# Nanobody Replacements Against a TfoX N-Terminal Domain Protein

The target is the TfoX N-terminal domain-containing protein from an unclassified *Brevundimonas*; the sequence may be one domain of it.

Target: MAWDPDFGDWVQDHLSGLGRFEIKRMFGGAGALKGGAMFAILSSDTIWLKADDALAAEMAEEGSVRFEYGPPEKRRTLPYWSVPSAAMDDPEQALEWARRAVEVAFRPKPPRKRSSRP
Starting nanobody, numbered straight along the chain: QVQLVESGGGLVQAGGSLRLSCAASRRTSNINHMAWFRQAPGKEREFVAKINWAAGLTTYGDSVKGRFTISRDKGKNTVYLQMDSLKPEDTAVYYCAATTVAVRLRSEDDFPYWGQGTQVTVSS

This is the structural model for those sequences.
């Protein structure tokens, strides 16, 4: 299914409380980026917010599911979770979740574990 | 937990119009999307149309684009399918479907909630 620019426009309005962010086309959908960091995937008429483990657990309590791609026998995931359905109806709720996703997107990667060498 | 009740099916001549309705229960769920599918005898269930509940954005199967219109009334928790310029090949059982979580695509596997179906028959 082709990307619907009207959904992109809707998301720009719905999340306008974030201030300026970019929507860039990506395979089959789009990414939403603030300051060069991708905080959301826009796919299947849904906002998929970047989440660490803690945010993901809270989103799951609200019924959110993890983004999946690929064929059923080789299904893969990314650390993006659907915004709760109530937030799709309420820009203030969406903004609260999205601000946290932006914080996750700007977080430096944790240092890799140092190898222990005897 | 979402119960769906379709209505509006029937017999209509080719070139005619028909409007289907599907009421969803409001008691326990936040609707994310609602959709219509159809199944003719001996064929796989086919996607017809879907609507993003919050945004009102619509998507149509290629065989119905330009002839069918999906819409919703959020206050009545109801989705509609206006079917114009009907053809005999539109004859099928039409099913209303819903999900309370985000879905990827127009596959029937993406929708956990289904109505019982309503028959639409288009005569030559």

All structures and binding effects described here are computed, not measured.

1. The starting nanobody is the first running best. What happens when N52R in CDR2 is combined with V103T in CDR3? The modelled interaction gets weaker, so the starting design stays. The model finds no trustworthy placement for either version, which leaves no contacts to compare and no structural reason to offer.

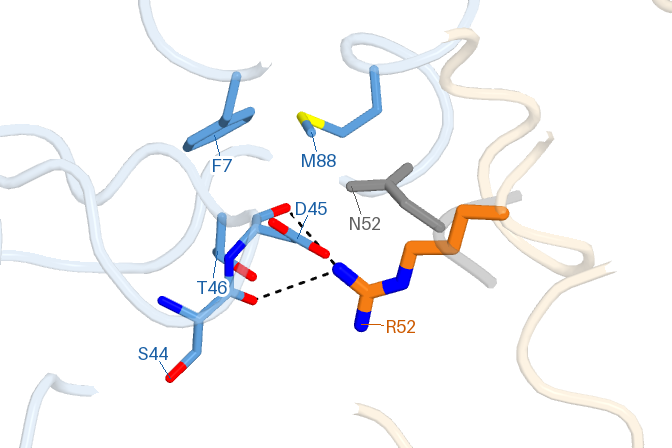
N52R in close-up, with the old side chain gray, the new one orange and the target's Phe7, Ser44, Asp45, Thr46 and Met88 blue. In every panel, a dashed line is a polar contact in that particular model; the text goes by what most predictions agree on, which may be fewer bonds.

2. How does the starting design respond to L57V in CDR2 together with R104Q in CDR3? It becomes far more likely to bind, by the model, and both replacements are carried forward. The old residues had no dependable contacts. Now the binder's Val57 rests against the target's Asp4, Phe7 and Asp45, while Gln104 lies on the target's Trp48 and its side chain hydrogen-bonds to the backbone of Glu68. A neutral, polar Gln probably suits that mixed spot, though the two replacements are not separated.

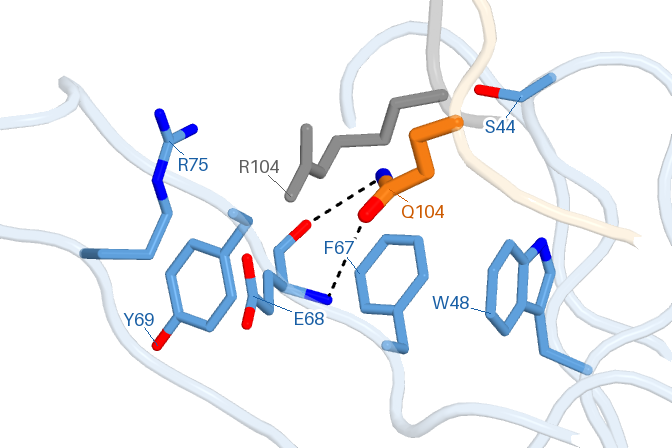
R104Q in close-up, with the target's Ser44, Trp48, Phe67, Glu68, Tyr69 and Arg75.

3. In the running best, the binder's Asn32 (CDR1) hydrogen-bonds to the target's Ser85, and Val101 (CDR3) sits against the target's Gly63. What do N32K and V101I do as a pair? They underperform in silico by a wide margin, and the running best is kept. No reliable placement remains for either new residue. Lys is longer than Asn and charged, so it may fit poorly beside Ser85, but the pair cannot show which replacement does the harm.

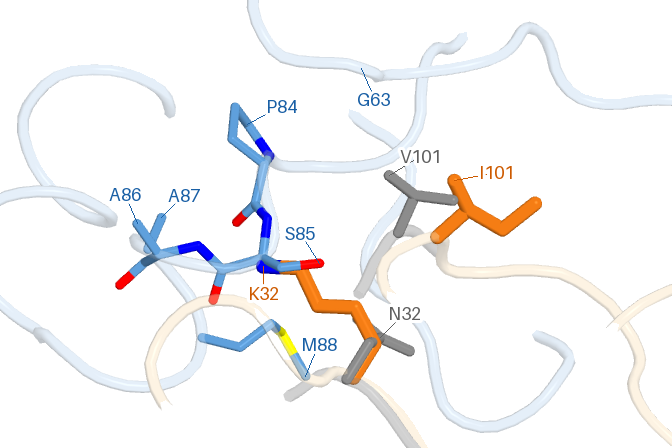
N32K and V101I, laid onto the earlier design's pose, with the target's Gly63, Pro84, Ser85, Ala86, Ala87 and Met88.

4. Suppose the binder's Asn32 becomes Leu instead, N32L, and A102Y is made in CDR3: is the result a better binder? It is far less likely to bind, by the model, and neither replacement is kept. Asn32 had its hydrogen bond to the target's Ser85, and Ala102 lightly brushed Thr46, Val65, Ser82, Val83 and Ser85. The model no longer places either residue dependably. Leu cannot make Asn's side-chain hydrogen bond, and Tyr is much larger than Ala; either could plausibly be the problem.

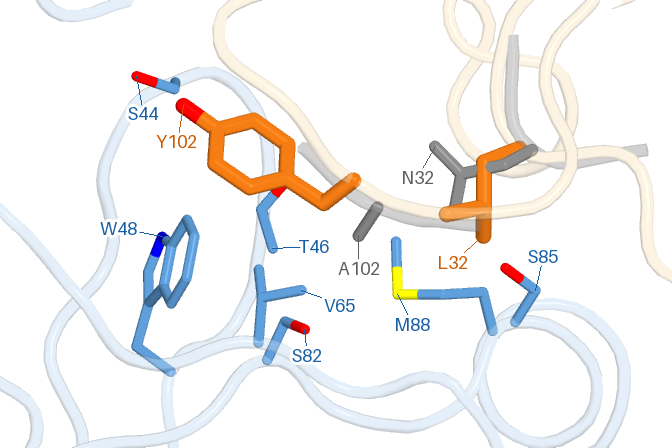
A102Y and N32L, laid onto the earlier design's pose, with the target's Ser44, Thr46, Trp48, Val65, Ser82, Ser85 and Met88.

5. Two CDR2 positions change next, N52Y and A55S. Does the site accept them? The modelled interaction gets much weaker, and the running best stands. Before, the side chain of the binder's Asn52 bonded to the backbone of the target's Asp45 and lay against that residue, while Ala55 nestled on Phe7 and Trp10. Afterwards neither position has a dependable pose. A likely reason is that bulky Tyr does not fit where compact Asn did, though the added hydroxyl of Ser55 may also matter.

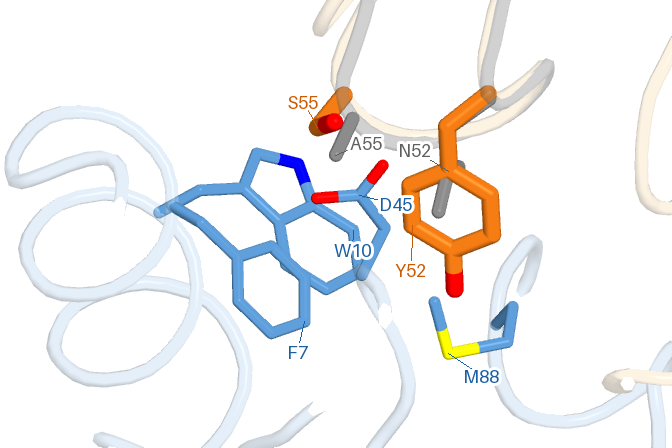
N52Y and A55S, laid onto the earlier design's pose, with the target's Phe7, Trp10, Asp45 and Met88.

6. Neither the binder's Ser29 (CDR1) nor its Leu105 (CDR3) has a steady contact with the target. Can S29G and L105W improve matters? Together they outperform the running best in silico, a plain gain, and both are carried forward. Gly29 still touches nothing steadily, but Trp105 now lies against the target's Arg75, and the binder's His33 gains a hydrogen bond to Asp45. An aromatic ring beside a positively charged Arg is often favorable, which may explain part of the gain.

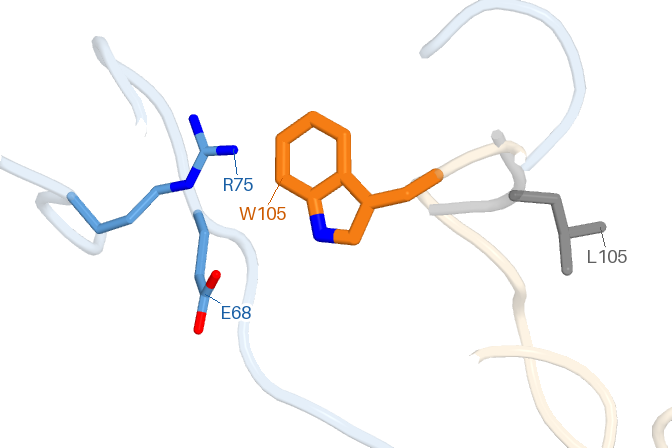
L105W in close-up, with the target's Glu68 and Arg75.

7. What follows from slightly enlarging two alanines, with A54T in CDR2 and A102V in CDR3? The new version is far less likely to bind, by the model, and is dropped. The binder's Ala54 had been seated on the target's Trp10 and Met88, and Ala102 had made only light contact with Thr46 and Ser82. Neither replacement is placed reliably. Extra bulk in close quarters is a reasonable suspect, at one position or both.

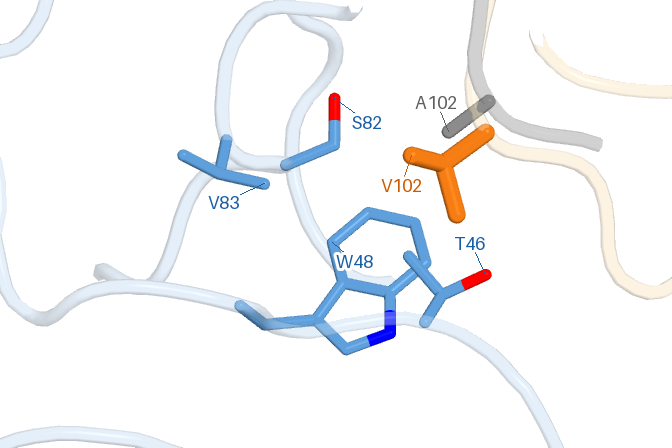
A102V, laid onto the earlier design's pose, with the target's Thr46, Trp48, Ser82 and Val83.

8. CDR1 offers two asparagines: Asn30, which touches the target's Ser85 and Ala86 and hydrogen-bonds to Asp89, and Asn32, bonded to Ser85. Would N30Y and N32R serve better? They underperform heavily in silico, so both asparagines remain. The model loses a trustworthy placement for each position. Tyr and Arg can both form hydrogen bonds, so their greater size is the likelier trouble, but the effects are not separated.

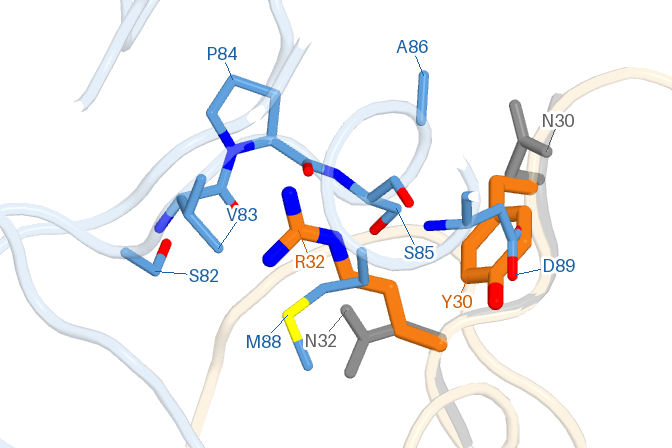
N32R and N30Y, laid onto the earlier design's pose, with the target's Ser82, Val83, Pro84, Ser85, Ala86, Met88 and Asp89.

9. Can larger side chains do more at positions 55 and 104, through A55R in CDR2 and Q104W in CDR3? No: the modelled interaction weakens greatly, and the running best is unchanged. The binder's Ala55 was lying on the target's Phe7 and Trp10; Gln104 was against Trp48 and Phe67, with its side chain bonded to the backbone of Glu68. Neither new residue has a dependable pose. Both are far bulkier than what they replace, which probably disturbs the fit.

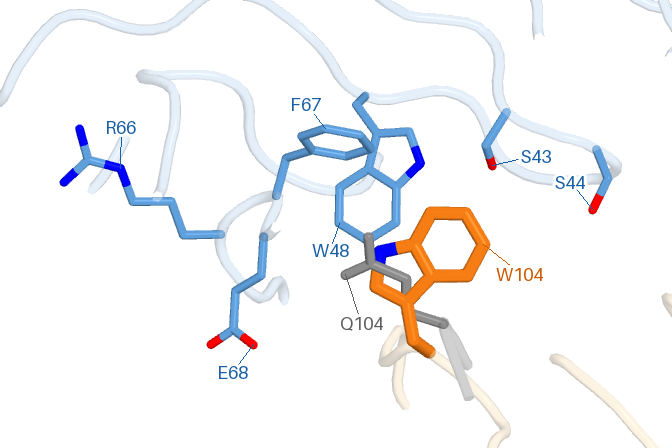
Q104W, laid onto the earlier design's pose, with the target's Ser43, Ser44, Trp48, Arg66, Phe67 and Glu68.

10. V101I is tried again in CDR3, now beside S107G. What is the effect this time? The design is more likely to bind, by the model, a plain improvement, and both replacements join the running best. The contacts say little about why. The binder's Ile101 stays against the target's Gly63 just as Val101 did, position 107 has no steady contact before or after, and Gln104 even loses its touch on Phe67. Ile's slightly larger greasy surface may help, but that is only a possibility.

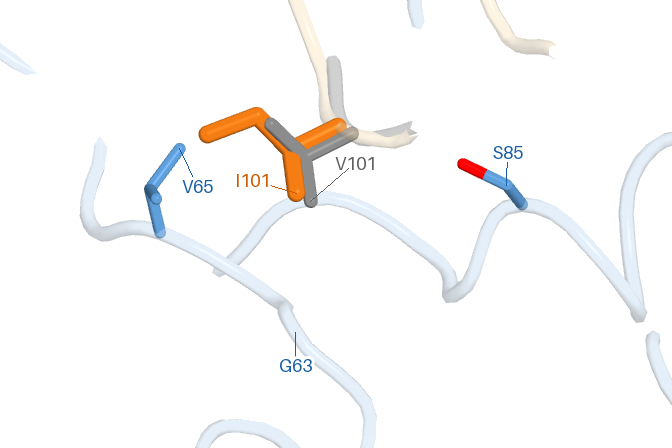
V101I in close-up, with the target's Gly63, Val65 and Ser85.

11. If Ile is accepted at position 101, is Leu, its equal in size? The round pairs I101L with V103F, both in CDR3. The modelled interaction gets much weaker, and Ile101 and Val103 stay. The binder's Leu101 still meets the target's Gly63, Phe103 brushes Ser44 and Thr46 as well as Trp48, and Val57 gains Asp4. Yet His33 loses its hydrogen bond to Asp45. That lost polar contact may contribute, since the added light touches evidently do not compensate.

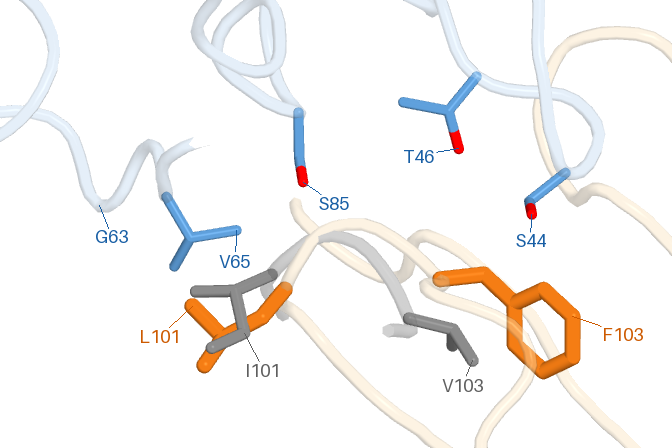
I101L and V103F in close-up, with the target's Ser44, Thr46, Gly63, Val65 and Ser85.

12. How much rests on a small methyl group and a positive charge? A54G in CDR2 removes the first and R106Y in CDR3 the second. The result underperforms far behind the running best in silico and is rejected. The binder's Ala54 had a firm seat on the target's Trp10 and Met88, where Gly54 makes only light contact. Arg106 had a salt bridge with Glu68, and Tyr106 has no steady contact at all. Losing the charge pair is a plausible cost, but the smaller residue 54 may share the blame.

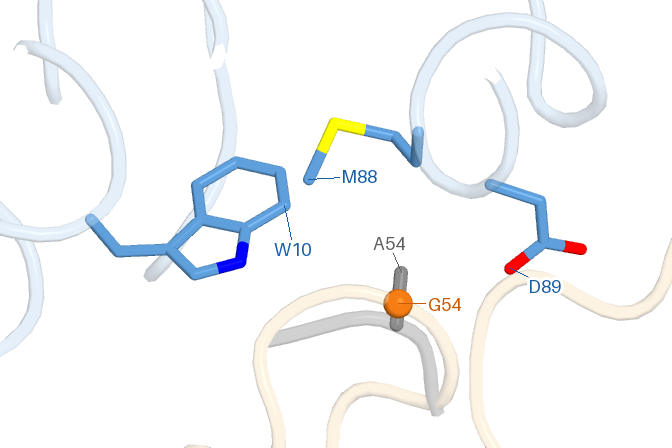
A54G in close-up, with the target's Trp10, Met88 and Asp89.

13. What if N52M gives CDR2 a greasy side chain while T100K gives CDR3 a charged one? The pair is far less likely to bind, by the model, and the running best holds. The binder's Asn52 had bonded through its side chain to the backbone of the target's Asp45; Thr100 had bonded through its own backbone to Ser85. Neither replacement is placed with any assurance. Met lacks the amide that lets Asn hydrogen-bond, a likely loss, while the role of Lys100 is unresolved.

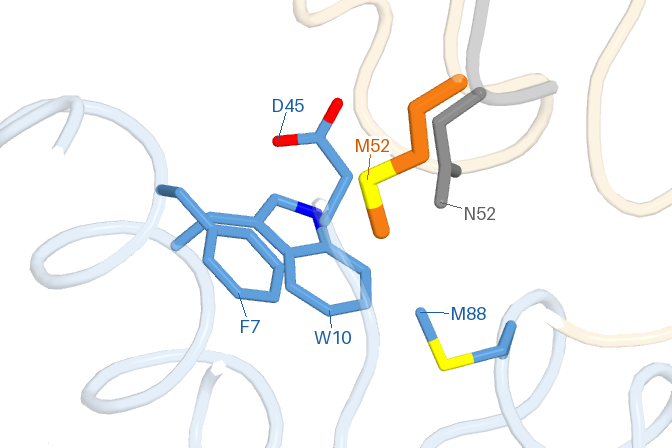
N52M in close-up, with the target's Phe7, Trp10, Asp45 and Met88.

14. Thr is close to Val in shape but more polar. Does V57T in CDR2 work alongside V103L in CDR3? The modelled interaction gets weaker, though not drastically, and neither is adopted. The binder's Thr57 keeps the target's Phe7 but trades Asp45 for Asp6, and Leu103 touches Ser44 and Thr46 in addition to Trp48. Trp105 gains a hydrogen bond to Ser44, while His33 loses its bond to Asp45 and Gln104 its contact with Trp48. Thr's polarity may suit Phe7 less well, but the pairing hides its share.

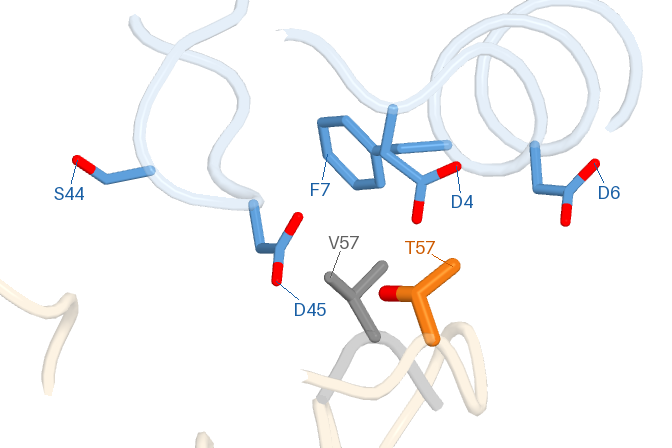
V57T in close-up, with the target's Asp4, Asp6, Phe7, Ser44 and Asp45.

15. With a well-placed CDR2 to start from, what does N52R do when joined by A55G? It underperforms by a large margin in silico, and the running best remains. This happens although the binder's Arg52 keeps Asn52's contacts with the target's Asp45 and adds Met88 and a hydrogen bond to Thr46. Gly55 gives up Phe7 and Trp10 for a backbone hydrogen bond to Asp89, Val57 moves onto Trp10, and the whole pose shifts. Asn30 then loses Ser85, Ala86 and Asp89. The larger Arg or the missing methyl could have caused the shift.

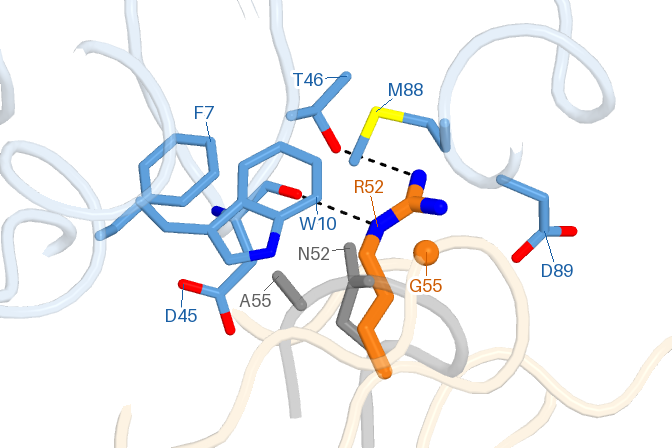
N52R and A55G in close-up, with the target's Phe7, Trp10, Asp45, Thr46, Met88 and Asp89.

16. H33S shortens a CDR1 side chain, and T59S trims a methyl in CDR2. Can the design spare both? It becomes far less likely to bind, by the model, so His33 and Thr59 stay. The binder's His33 had a hydrogen bond to the target's Asp45, and Ser33 has no steady contact. Position 59 lightly touches Met1 either way. Small Ser probably cannot reach Asp45 as His does, making H33S the likelier culprit, though not a proven one.

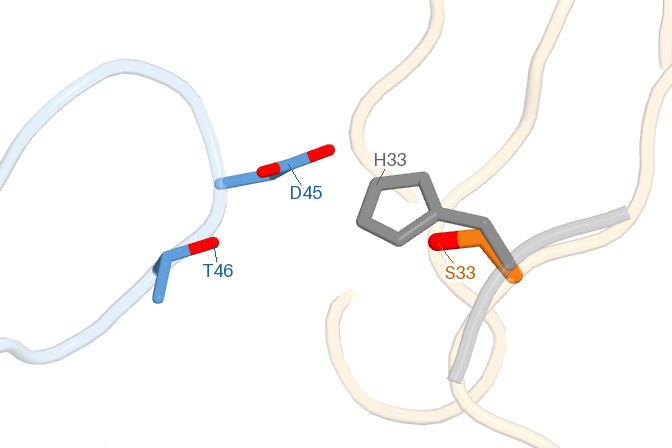
H33S in close-up, with the target's Asp45 and Thr46.

17. Would negative charge help CDR3, through T100D and Q104E? The modelled interaction weakens greatly, and neither replacement is kept. The binder's Thr100 had its backbone hydrogen bond to the target's Ser85, and Gln104 lay on Trp48; afterwards neither position is reliably placed. A negative Glu104 would sit in the neighborhood of the target's own Glu68, so repulsion is a fair guess, with Asp100 an equally untested suspect.

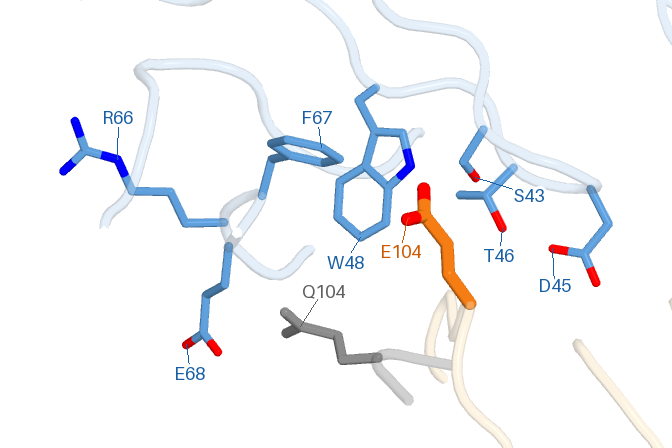
Q104E, laid onto the earlier design's pose, with the target's Ser43, Asp45, Thr46, Trp48, Arg66, Phe67 and Glu68.

The overall best is therefore the design from round 10, carrying S29G, L57V, V101I, R104Q, L105W and S107G. The model ranks it far above the starting nanobody, with moderate confidence in its interface.

Final nanobody: QVQLVESGGGLVQAGGSLRLSCAASRRTGNINHMAWFRQAPGKEREFVAKINWAAGVTTYGDSVKGRFTISRDKGKNTVYLQMDSLKPEDTAVYYCAATTIAVQWRGEDDFPYWGQGTQVTVSS

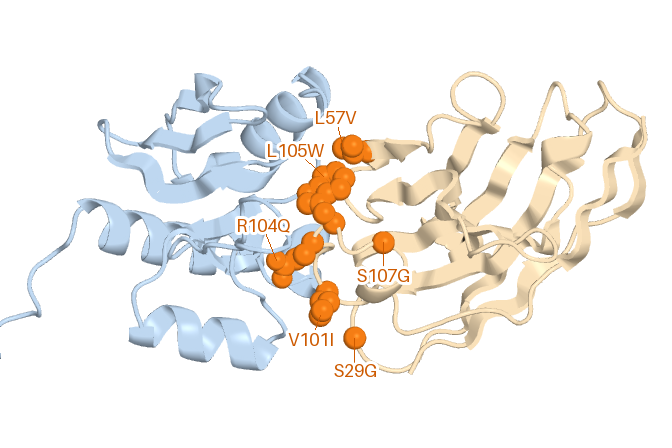
The whole final complex, with the target pale blue, the binder pale orange and the side chains that differ from the start shown as orange spheres.

What does this target want from a binder? The predictions favor small, polar Asn at binder positions 30, 32 and 52, facing the target's Ser85, Asp89 and Asp45; every bulkier or greasier substitute tried there did worse, always with a partner replacement. They favor Ala at 54 and 55 against Trp10, Met88 and Phe7, since both larger residues and Gly fared badly. Val57 suits Phe7, with Leu and Thr both in weaker pairs. His33 and the untested Lys50 address the acidic Asp45, and Arg106 pairs with Glu68, so these polar or positive side chains are worth keeping. In CDR3, neutral Gln104 beside Trp48 is favored over Arg, Trp or Glu, and Ile101 against Gly63 looks better than Leu. Trp105 is a promising aromatic, resting on Arg75 when introduced and on Met1 in the final model. The things to avoid are extra bulk at the small CDR1 and CDR2 positions, added negative charge near Glu68, and the loss of positive charge at 106. Because replacements came in pairs, each of these is a lean, not a rule.